Single changes to a nanobody facing a MIP18 family-like domain-containing protein

The target is a MIP18 family-like domain-containing protein from Myxococcota, and the binder is a nanobody, a single antibody domain.

Target sequence: MSDQPLPLKELDEVLEDLVTLLKNPDVGAELTARGVNVSLAIVGAEGLAAYVHGDKERAADDLLTVGEEIKSRLAQSGSEEKPS

Starting binder sequence: QVQLVETGGGLVQPGGSLRLSCAASGFTFGLYRMGWARQVPGKGLEWVSYINPLGSTRYQDSVKGRFTISRDNAKSTVYLQMNSLKPEDTAVYYCATELFDESIGRMQYSWGQGTQVTVSS

The two are predicted to dock like this:
């Protein structure tokens, strides 16, 4: 259908497809079984898509949220490592 | 079947408060960014607030400090607490999210029927 090489618009579509895939219940269940935090992945992908779309405020909001959540989970690793 | 049902609107005096609720069904609520938009008479639809799956919130400048969005994933419900209401907050308020529309293969906004908020003496 498209006569053009892969433009930035197609990158936006790929990122939208990634977000859609991450929200698929079967995919989400498989990722969760592999230890992937699906909500983190979704917000990270949404933030990247926002950045590519030029929505820098939304991108910053999403990506900072992901970074803060990852740091918070690392700070909790001591309690998660305690076996009892 | 996807449903978004807004409740809690009504008539309130300036300075008053209302709490809007949006009950959602038909999708995995906790994975979705949820938001509120409003249709102000004589103007287009404008966003008000959103909350992402990790609980981070954002607000339109005109409502910051007065409105609070929150979610309860266990109840598949998003809320908008509206304090210090002003006449310019008069609008139909819609709960919204982006859902995959299989008929066109793309994400599209879904929203409910809306709930009227009227701030008037």
């Amino acid at each position: 259908m498209s006569d053009q090489p892969l433009p930035l618009k197609e990158l936006d579509e790929v990122l939208e497809d990634l977000v859609t895939l991450l929200k698929n219940p079967d995919v989400g269940a498989e990722l969760t079984a592999r230890g992937v935090n699906v909500s983190l992945a979704i917000v990270g992908a949404e933030g990247l898509a926002a950045y590519v779309h030029g929505d820098k405020e939304r991108a910053a909001d999403d990506l900072l949220t992901v970074g803060e959540e990852i740091k918070s989970r690392l700070a909790q690793s001591g309690s998660e490592e305690k076996p009892s | 079947q996807v449903q978004l049902v807004e409740t809690g609107g009504g008539l309130v005096q300036p300075g008053g408060s209302l709490r809007l609720s949006c009950a959602a069904s038909g999708f995995t609520f906790g994975l979705y960014r949820m938001g509120w938009a409003r249709q102000v008479p004589g103007k287009g639809l404008e966003w008000v607030s959103y909350i992402n799956p990790l609980g981070s919130t954002r607000y339109q400048d005109s409502v910051k400090g007065r409105f609070t969005i929150s979610r309860d994933n266990a109840k598949s419900t998003v809320y908008l607490q509206m304090n210090s209401l002003k006449p310019e907050d008069t609008a139909v308020y819609y709960c919204a999210t982006e859902l995959f529309d299989e008929s066109i293969g793309r994400m599209q906004y879904s929203w409910g029927q809306g709930t009227q908020v009227t701030v008037s003496s």

All structures here are computed models, and the direction of each change in binding was likewise predicted by computer, not confirmed by any measurement. Residues are numbered sequentially along each chain.

The first step took the starting design as the template, the best design so far against which each change is judged, and made the change L31M. L31 sits in CDR1, the first of the binder's three binding loops, and it rested against V38 and I42 of the target, both nonpolar. The M31 variant was predicted to bind more weakly, so the template stayed as it was. The model gave no reliable placement for the variant, so its contacts are unknown. Leucine and methionine are both nonpolar, and the contacts don't explain the drop.

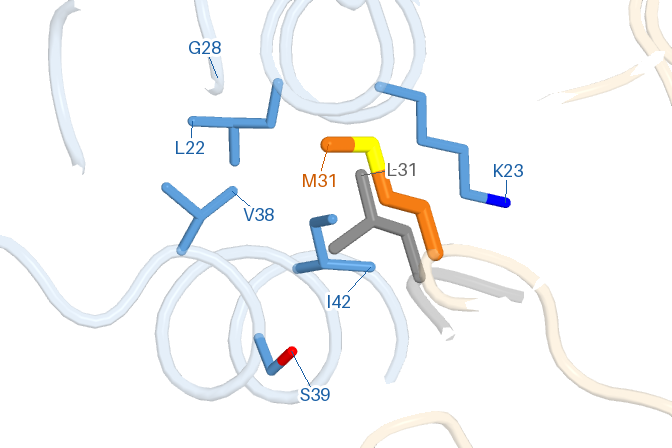
Close-up of L31M, with the old side chain in gray, the new one in orange and the target's L22, K23, G28, V38, S39 and I42 in blue. In every panel, a dashed line is a polar contact in that particular model; the description keeps to bonds found in a majority of the models.

The next step made the change R33S, also in CDR1. In the template, the binder's R33 formed salt bridges with the target's E46 and D62, and it also lay against the target's R58 despite their like charges. The serine variant scored far below the template by the model and was not kept. Its pose could not be trusted, so no new contacts can be described. A likely reason is that serine carries no charge and cannot replace the two salt bridges.

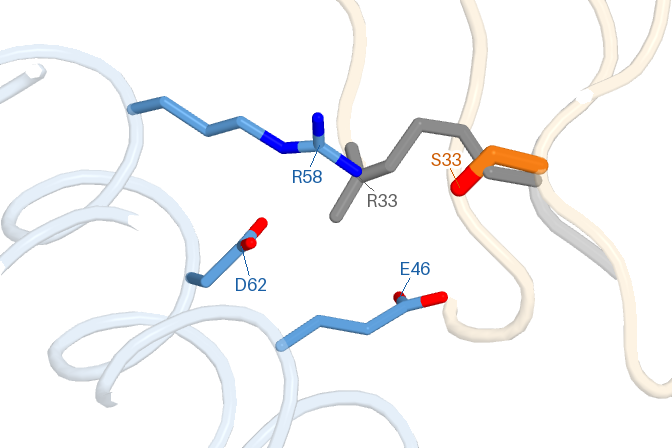
Close-up of R33S, showing the target's E46, R58 and D62.

Attention then moved to CDR2, the second loop, with the change N52D. The binder's N52 touched the target's V43. With aspartate there, the design was predicted to be a much weaker binder, and the template was left alone. Again the model did not settle on a dependable pose. The probable trouble is the new negative charge, which suits neither the nonpolar V43 nor the target's acidic D62 close by.

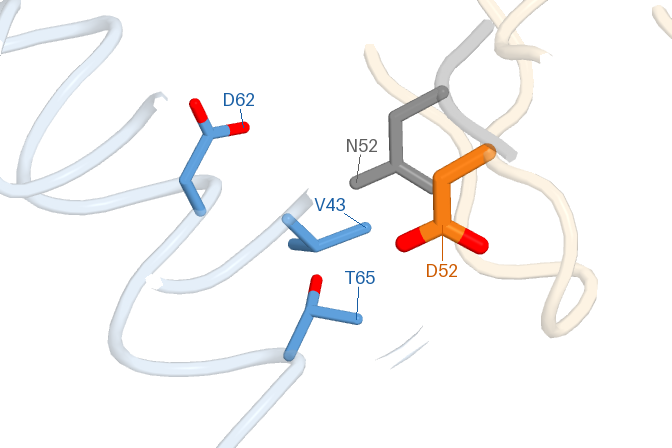
Close-up of N52D, showing the target's V43, D62 and T65.

Position 31 came up again with the change L31Y. As before, the binder's L31 touched the target's V38 and I42. This variant was predicted to bind more tightly, and it became the new template, so every later step carried Y31. In its model, Y31 kept both of those contacts and added one with the target's K23, while the backbone of the neighboring G30 gained a hydrogen bond to the target's S39. The larger, aromatic side chain probably helped by covering more of the surface.

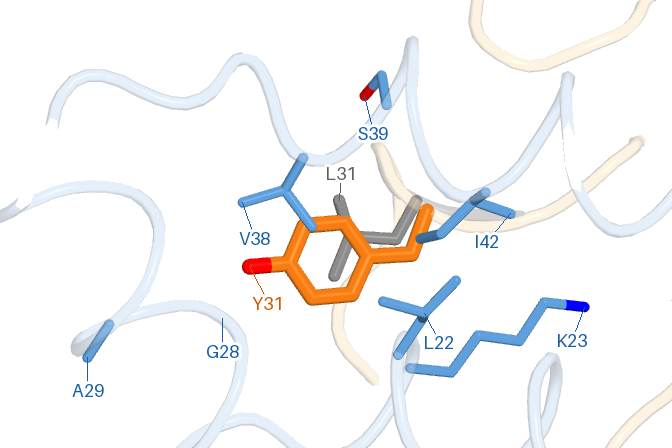
Close-up of L31Y, showing the target's L22, K23, G28, A29, V38, S39 and I42.

The following step, on the Y31 template, was the change S56A in CDR2. The binder's S56 made a hydrogen bond to the target's T65 and also rested against it. The alanine variant was predicted to bind about as well as the template, which was retained. A56 still touched T65, though without the hydrogen bond, and Y31 picked up a contact with the target's G28. The lost hydrogen bond seems to have contributed little in the model.

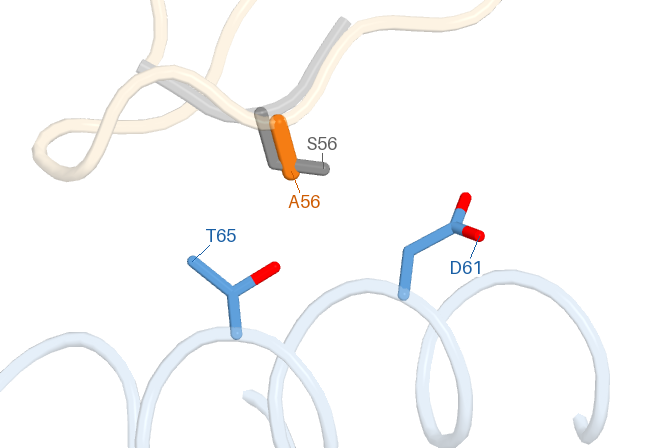
Close-up of S56A, showing the target's D61 and T65.

Next came the change L54V. In CDR2, the binder's L54 sat among five target residues: S39, L40, V43, T65 and V66. The valine variant was less likely to bind than the template, by the model, and was dropped. V54 kept four of the five contacts but lost the one with V66, while the binder's P53 gained one with S39. Valine is just as nonpolar but smaller, so it probably filled the space less well.

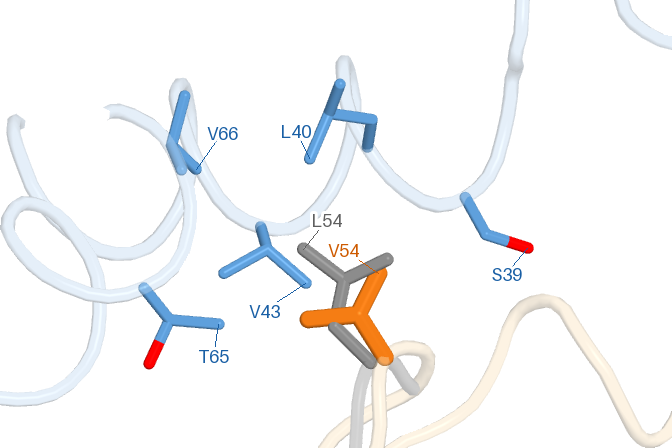
Close-up of L54V, showing the target's S39, L40, V43, T65 and V66.

The change G30S followed, in CDR1. G30 has no side chain to offer, and its part in the template was the backbone hydrogen bond to the target's S39. The predicted binding was essentially unchanged, and the template kept its glycine. The backbone of S30 made the same hydrogen bond. The added side chain had no listed contact with the target, which fits its having little effect.

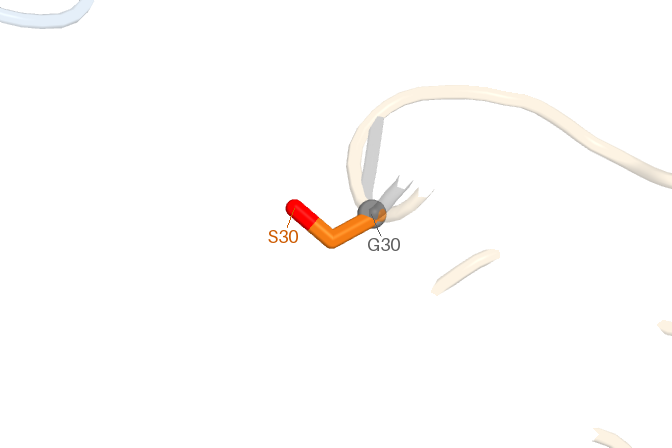
Close-up of G30S, where no target residue is close enough to be drawn.

Position 54 was then changed by L54D. The leucine in the template still had its five neighbors on the target, S39, L40, V43, T65 and V66. The aspartate variant was predicted to have greatly diminished binding, and the template stood. No trustworthy pose came out of the model. The likely reason is polarity: a charged side chain is a poor replacement for leucine beside nonpolar residues such as L40, V43 and V66.

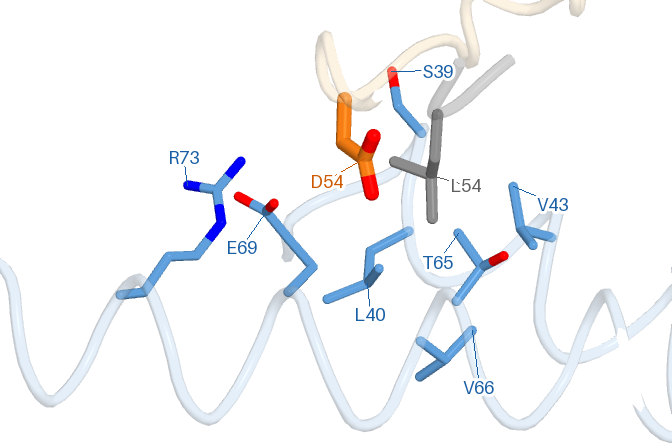
Close-up of L54D, showing the target's S39, L40, V43, T65, V66, E69 and R73.

At position 33, the change was now R33W. The binder's R33 held its salt bridges with the target's E46 and D62 and its contact with the target's R58. By the model, the tryptophan variant was expected to be a far weaker binder, so R33 stayed. The predicted placement was too uncertain to read contacts from. Tryptophan is large and aromatic but uncharged, so size probably could not make up for the missing positive charge.

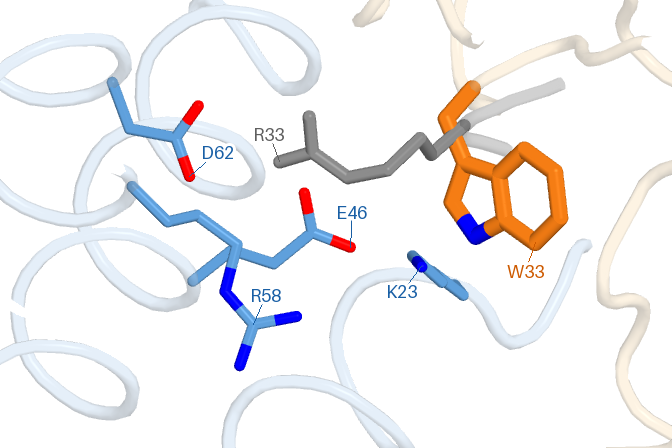
Close-up of R33W, showing the target's K23, E46, R58 and D62.

The third loop, CDR3, was tested with the change F100Y. The binder's F100 touched a single target residue, T20. The tyrosine variant scored level with the template in the predictions and did not replace it. Y100 touched T20 just as F100 had. The two side chains share an aromatic ring and differ by one hydroxyl group, which apparently found nothing useful to do here.

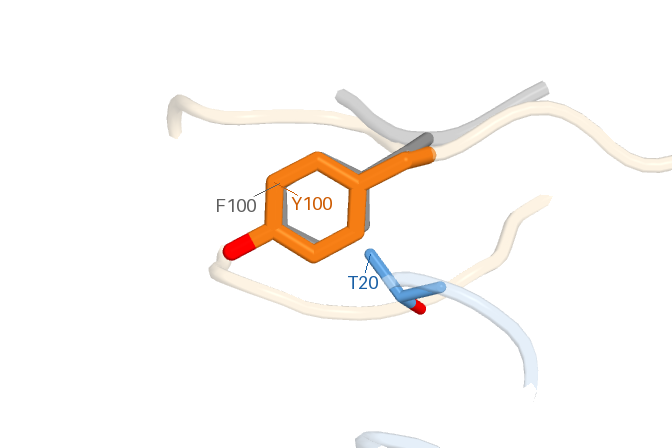
Close-up of F100Y, showing the target's T20.

The change R33S was then repeated, this time with Y31 already in place. The binder's R33 had the same partners as before: salt bridges with the target's E46 and D62, and contact with its R58. The variant was again predicted to bind more weakly, though the drop was not as large as on the starting design, and it was set aside. This time there was a pose to inspect. S33 only just reached E46, and the binder's Y50 gained a hydrogen bond to the target's R58. That new bond probably did not make up for the lost salt bridges.

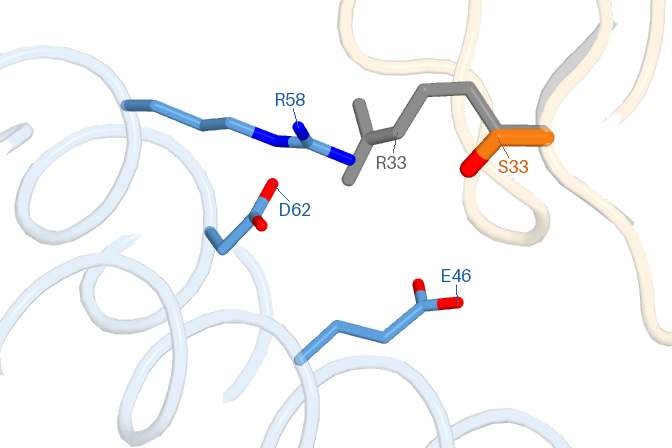
Close-up of R33S on the Y31 template, showing the target's E46, R58 and D62.

The next change was Y31N. The template's Y31 touched K23, V38 and I42 on the target. With asparagine there, predicted binding was diminished, and the tyrosine was kept. N31 touched only I42, and the hydrogen bond from the backbone of G30 to the target's S39 disappeared. Asparagine is smaller, polar and not aromatic, so it was probably a poor match for nonpolar V38 and I42.

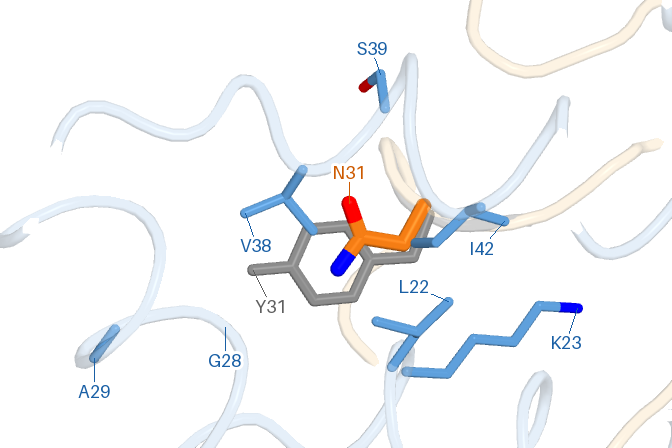
Close-up of Y31N, showing the target's L22, K23, G28, A29, V38, S39 and I42.

One position along, the change was Y32F. The binder's Y32 rested against the target's K23. The phenylalanine variant was expected to bind about as strongly as the template, which was not replaced. F32 kept the contact with K23, and Y31 gained one with the target's G28. The aromatic ring seems to be enough for this contact, with no clear need for the hydroxyl group.

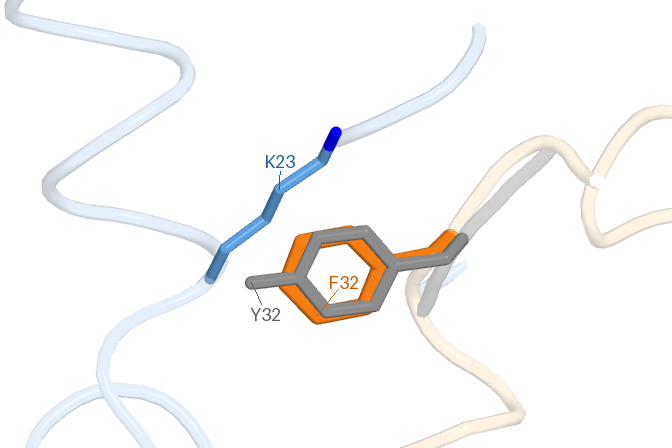
Close-up of Y32F, showing the target's K23.

Position 54 returned with the change L54K. The template's L54 was in touch with the target's S39, L40, V43, T65 and V66. The lysine variant was predicted to bind much more weakly, and leucine remained. The model offered no firm pose for it. As with aspartate, the likely problem is a charged group in a largely nonpolar place, and here the charge was positive, so neither sign was tolerated in the predictions.

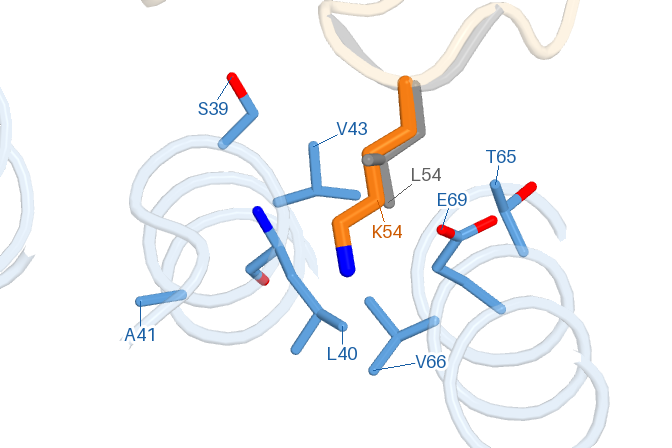
Close-up of L54K, with the variant laid onto the earlier design's pose and the target's S39, L40, A41, V43, T65, V66 and E69 shown.

Beside it, the change P53N was tried. The binder's P53 touched the target's V43. The asparagine variant scored below the template by the model and was discarded. The side chain of N53 made a hydrogen bond to the backbone of the target's S39, but other contacts were lost: the G30 backbone bond to S39, N52 against V43, and L54 against V66. The new hydrogen bond probably did not repay those losses around it.

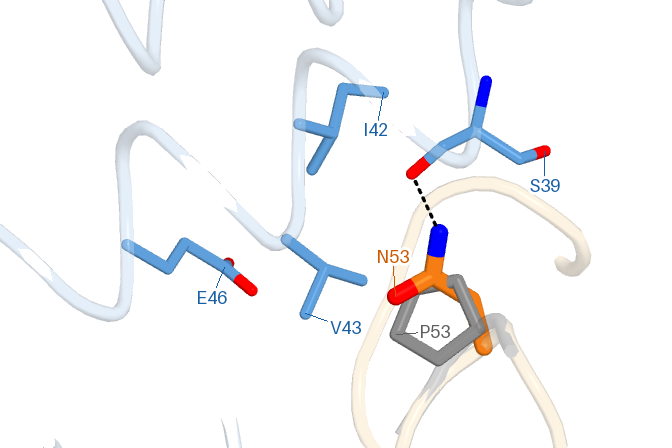
Close-up of P53N, showing the target's S39, I42, V43 and E46.

The change S56D came next. The template's S56 had its hydrogen bond and contact with the target's T65. Aspartate was predicted to weaken binding, so serine stayed. D56 kept both interactions with T65, and elsewhere the binder's Y50 gained a hydrogen bond to the target's D61 and its E98 a salt bridge with the target's R58. Lost were the G30 backbone bond to S39, a hydrogen bond from N52 to D62, and a salt bridge from the binder's R58 to the target's E57. One plausible cause is the new negative charge near the acidic D61.

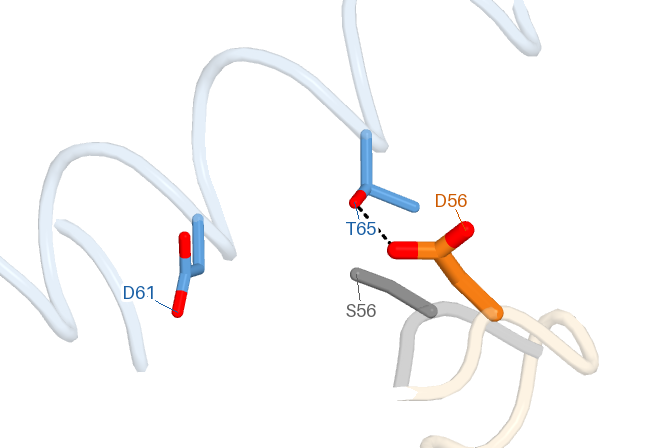
Close-up of S56D, showing the target's D61 and T65.

Another step made the change N52L. In the Y31 template, the binder's N52 both touched the target's V43 and made a hydrogen bond to its D62. The leucine variant was predicted to be a far weaker binder, and N52 was retained. Its pose was not dependable enough to show what replaced those contacts. Leucine could suit V43, but it cannot form a side-chain hydrogen bond to D62, which may be what cost it.

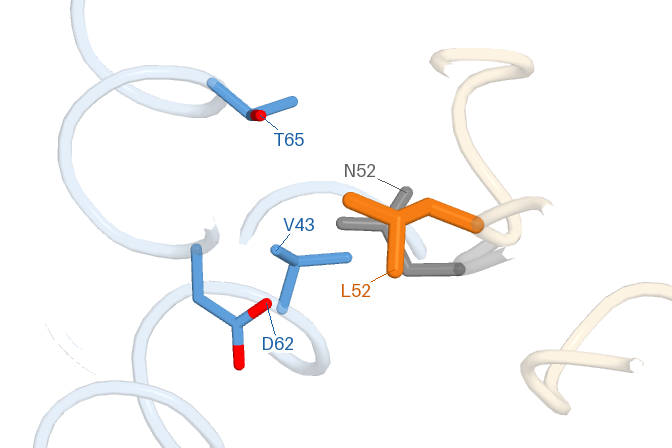
Close-up of N52L, showing the target's V43, D62 and T65.

In CDR3, the change was R106W. On this template the binder's R106 made only slight contact with the target's E16. The tryptophan variant was less likely to bind, by the model, and was not carried forward. W106 lay against the target's H53, and there were other gains: Y50 bonded to D61, E98 to R58, and F100 touched E16. Against these, the binder lost the G30 backbone bond to S39, the salt bridge from R33 to E46, and the contact of N52 with V43. Losing that salt bridge may have mattered most, though the model does not isolate it.

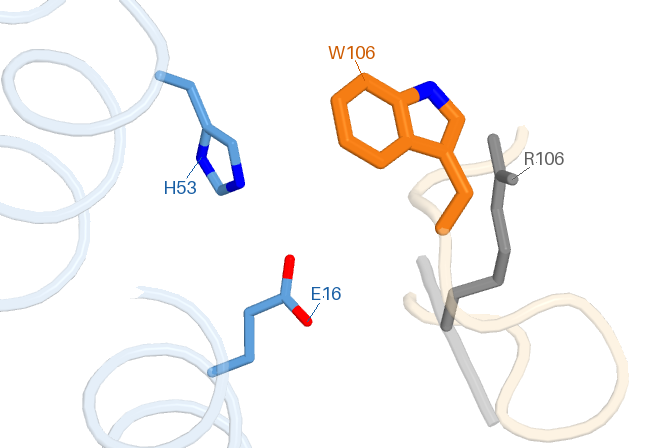
Close-up of R106W, with the old binder laid onto the new pose and the target's E16 and H53 shown.

The change Y50E then went into CDR2. The binder's Y50 made only marginal contact with the target's R58 and D61. The glutamate variant was predicted to bind far more tightly, and it became the new template. E50 formed a salt bridge with the target's R58. Y31 also gained a contact with G28, P53 one with S39, and S56 a hydrogen bond to D61. The likeliest reason is the pairing of opposite charges between E50 and R58.

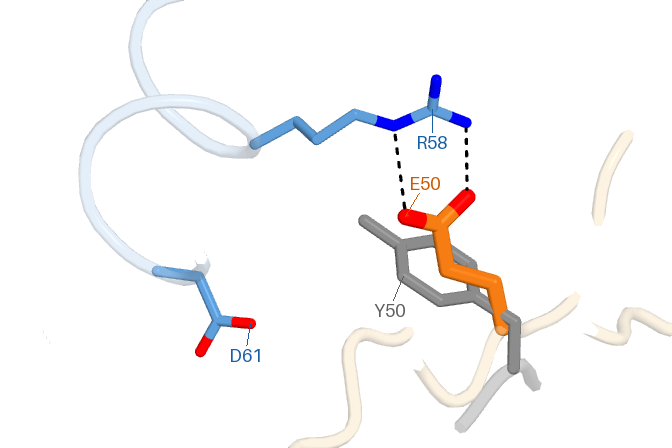
Close-up of Y50E, showing the target's R58 and D61.

That was the end of the series, and the Y50E design was the overall best. It differs from the starting design by two changes, L31Y and Y50E, and is predicted to bind far more tightly, with moderate confidence in its modelled interface.

Best binder sequence: QVQLVETGGGLVQPGGSLRLSCAASGFTFGYYRMGWARQVPGKGLEWVSEINPLGSTRYQDSVKGRFTISRDNAKSTVYLQMNSLKPEDTAVYYCATELFDESIGRMQYSWGQGTQVTVSS

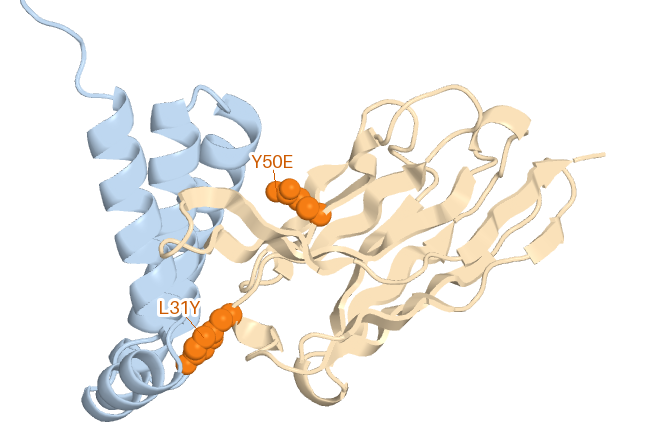
The whole complex of the best design, with the target in pale blue, the binder in pale orange and the side chains that differ from the start as orange spheres.

Taken together, the predictions favor a binder that matches a nonpolar patch and a set of charges on this target. Position 54 needs a nonpolar side chain as large as leucine, among S39, L40, V43, T65 and V66; valine was predicted to be weaker, and either charge far weaker. Position 31 favors tyrosine, against K23, V38 and I42, over leucine, methionine or asparagine, though the methionine result is unexplained and was seen only on the starting design.

Charge matters just as much. Position 33 should keep its arginine, facing E46 and D62, since neither serine nor tryptophan held up in the predictions. Position 50 favors glutamate, facing the target's R58, although only one replacement was tried there. Position 52 favors asparagine, which can touch V43 and bond to D62; both a negative charge and a purely nonpolar side chain were predicted to do badly.

Other positions left more room. Position 32 appears to need only an aromatic ring against K23, and position 100 accepted either phenylalanine or tyrosine. Serine was tolerated at position 30, where the backbone makes the contact. At position 56, serine and alanine were predicted to be about equal, but aspartate was worse. Proline at 53 and arginine at 106 were each favored over the one alternative tried, for reasons the contacts only partly explain.

What the predictions advise against is putting charge into the nonpolar patch, removing the positive charge at position 33, or adding negative charge near the target's acidic residues without a positive partner such as R58. A new contact was also no guarantee of stronger predicted binding, since several variants gained one while losing others elsewhere.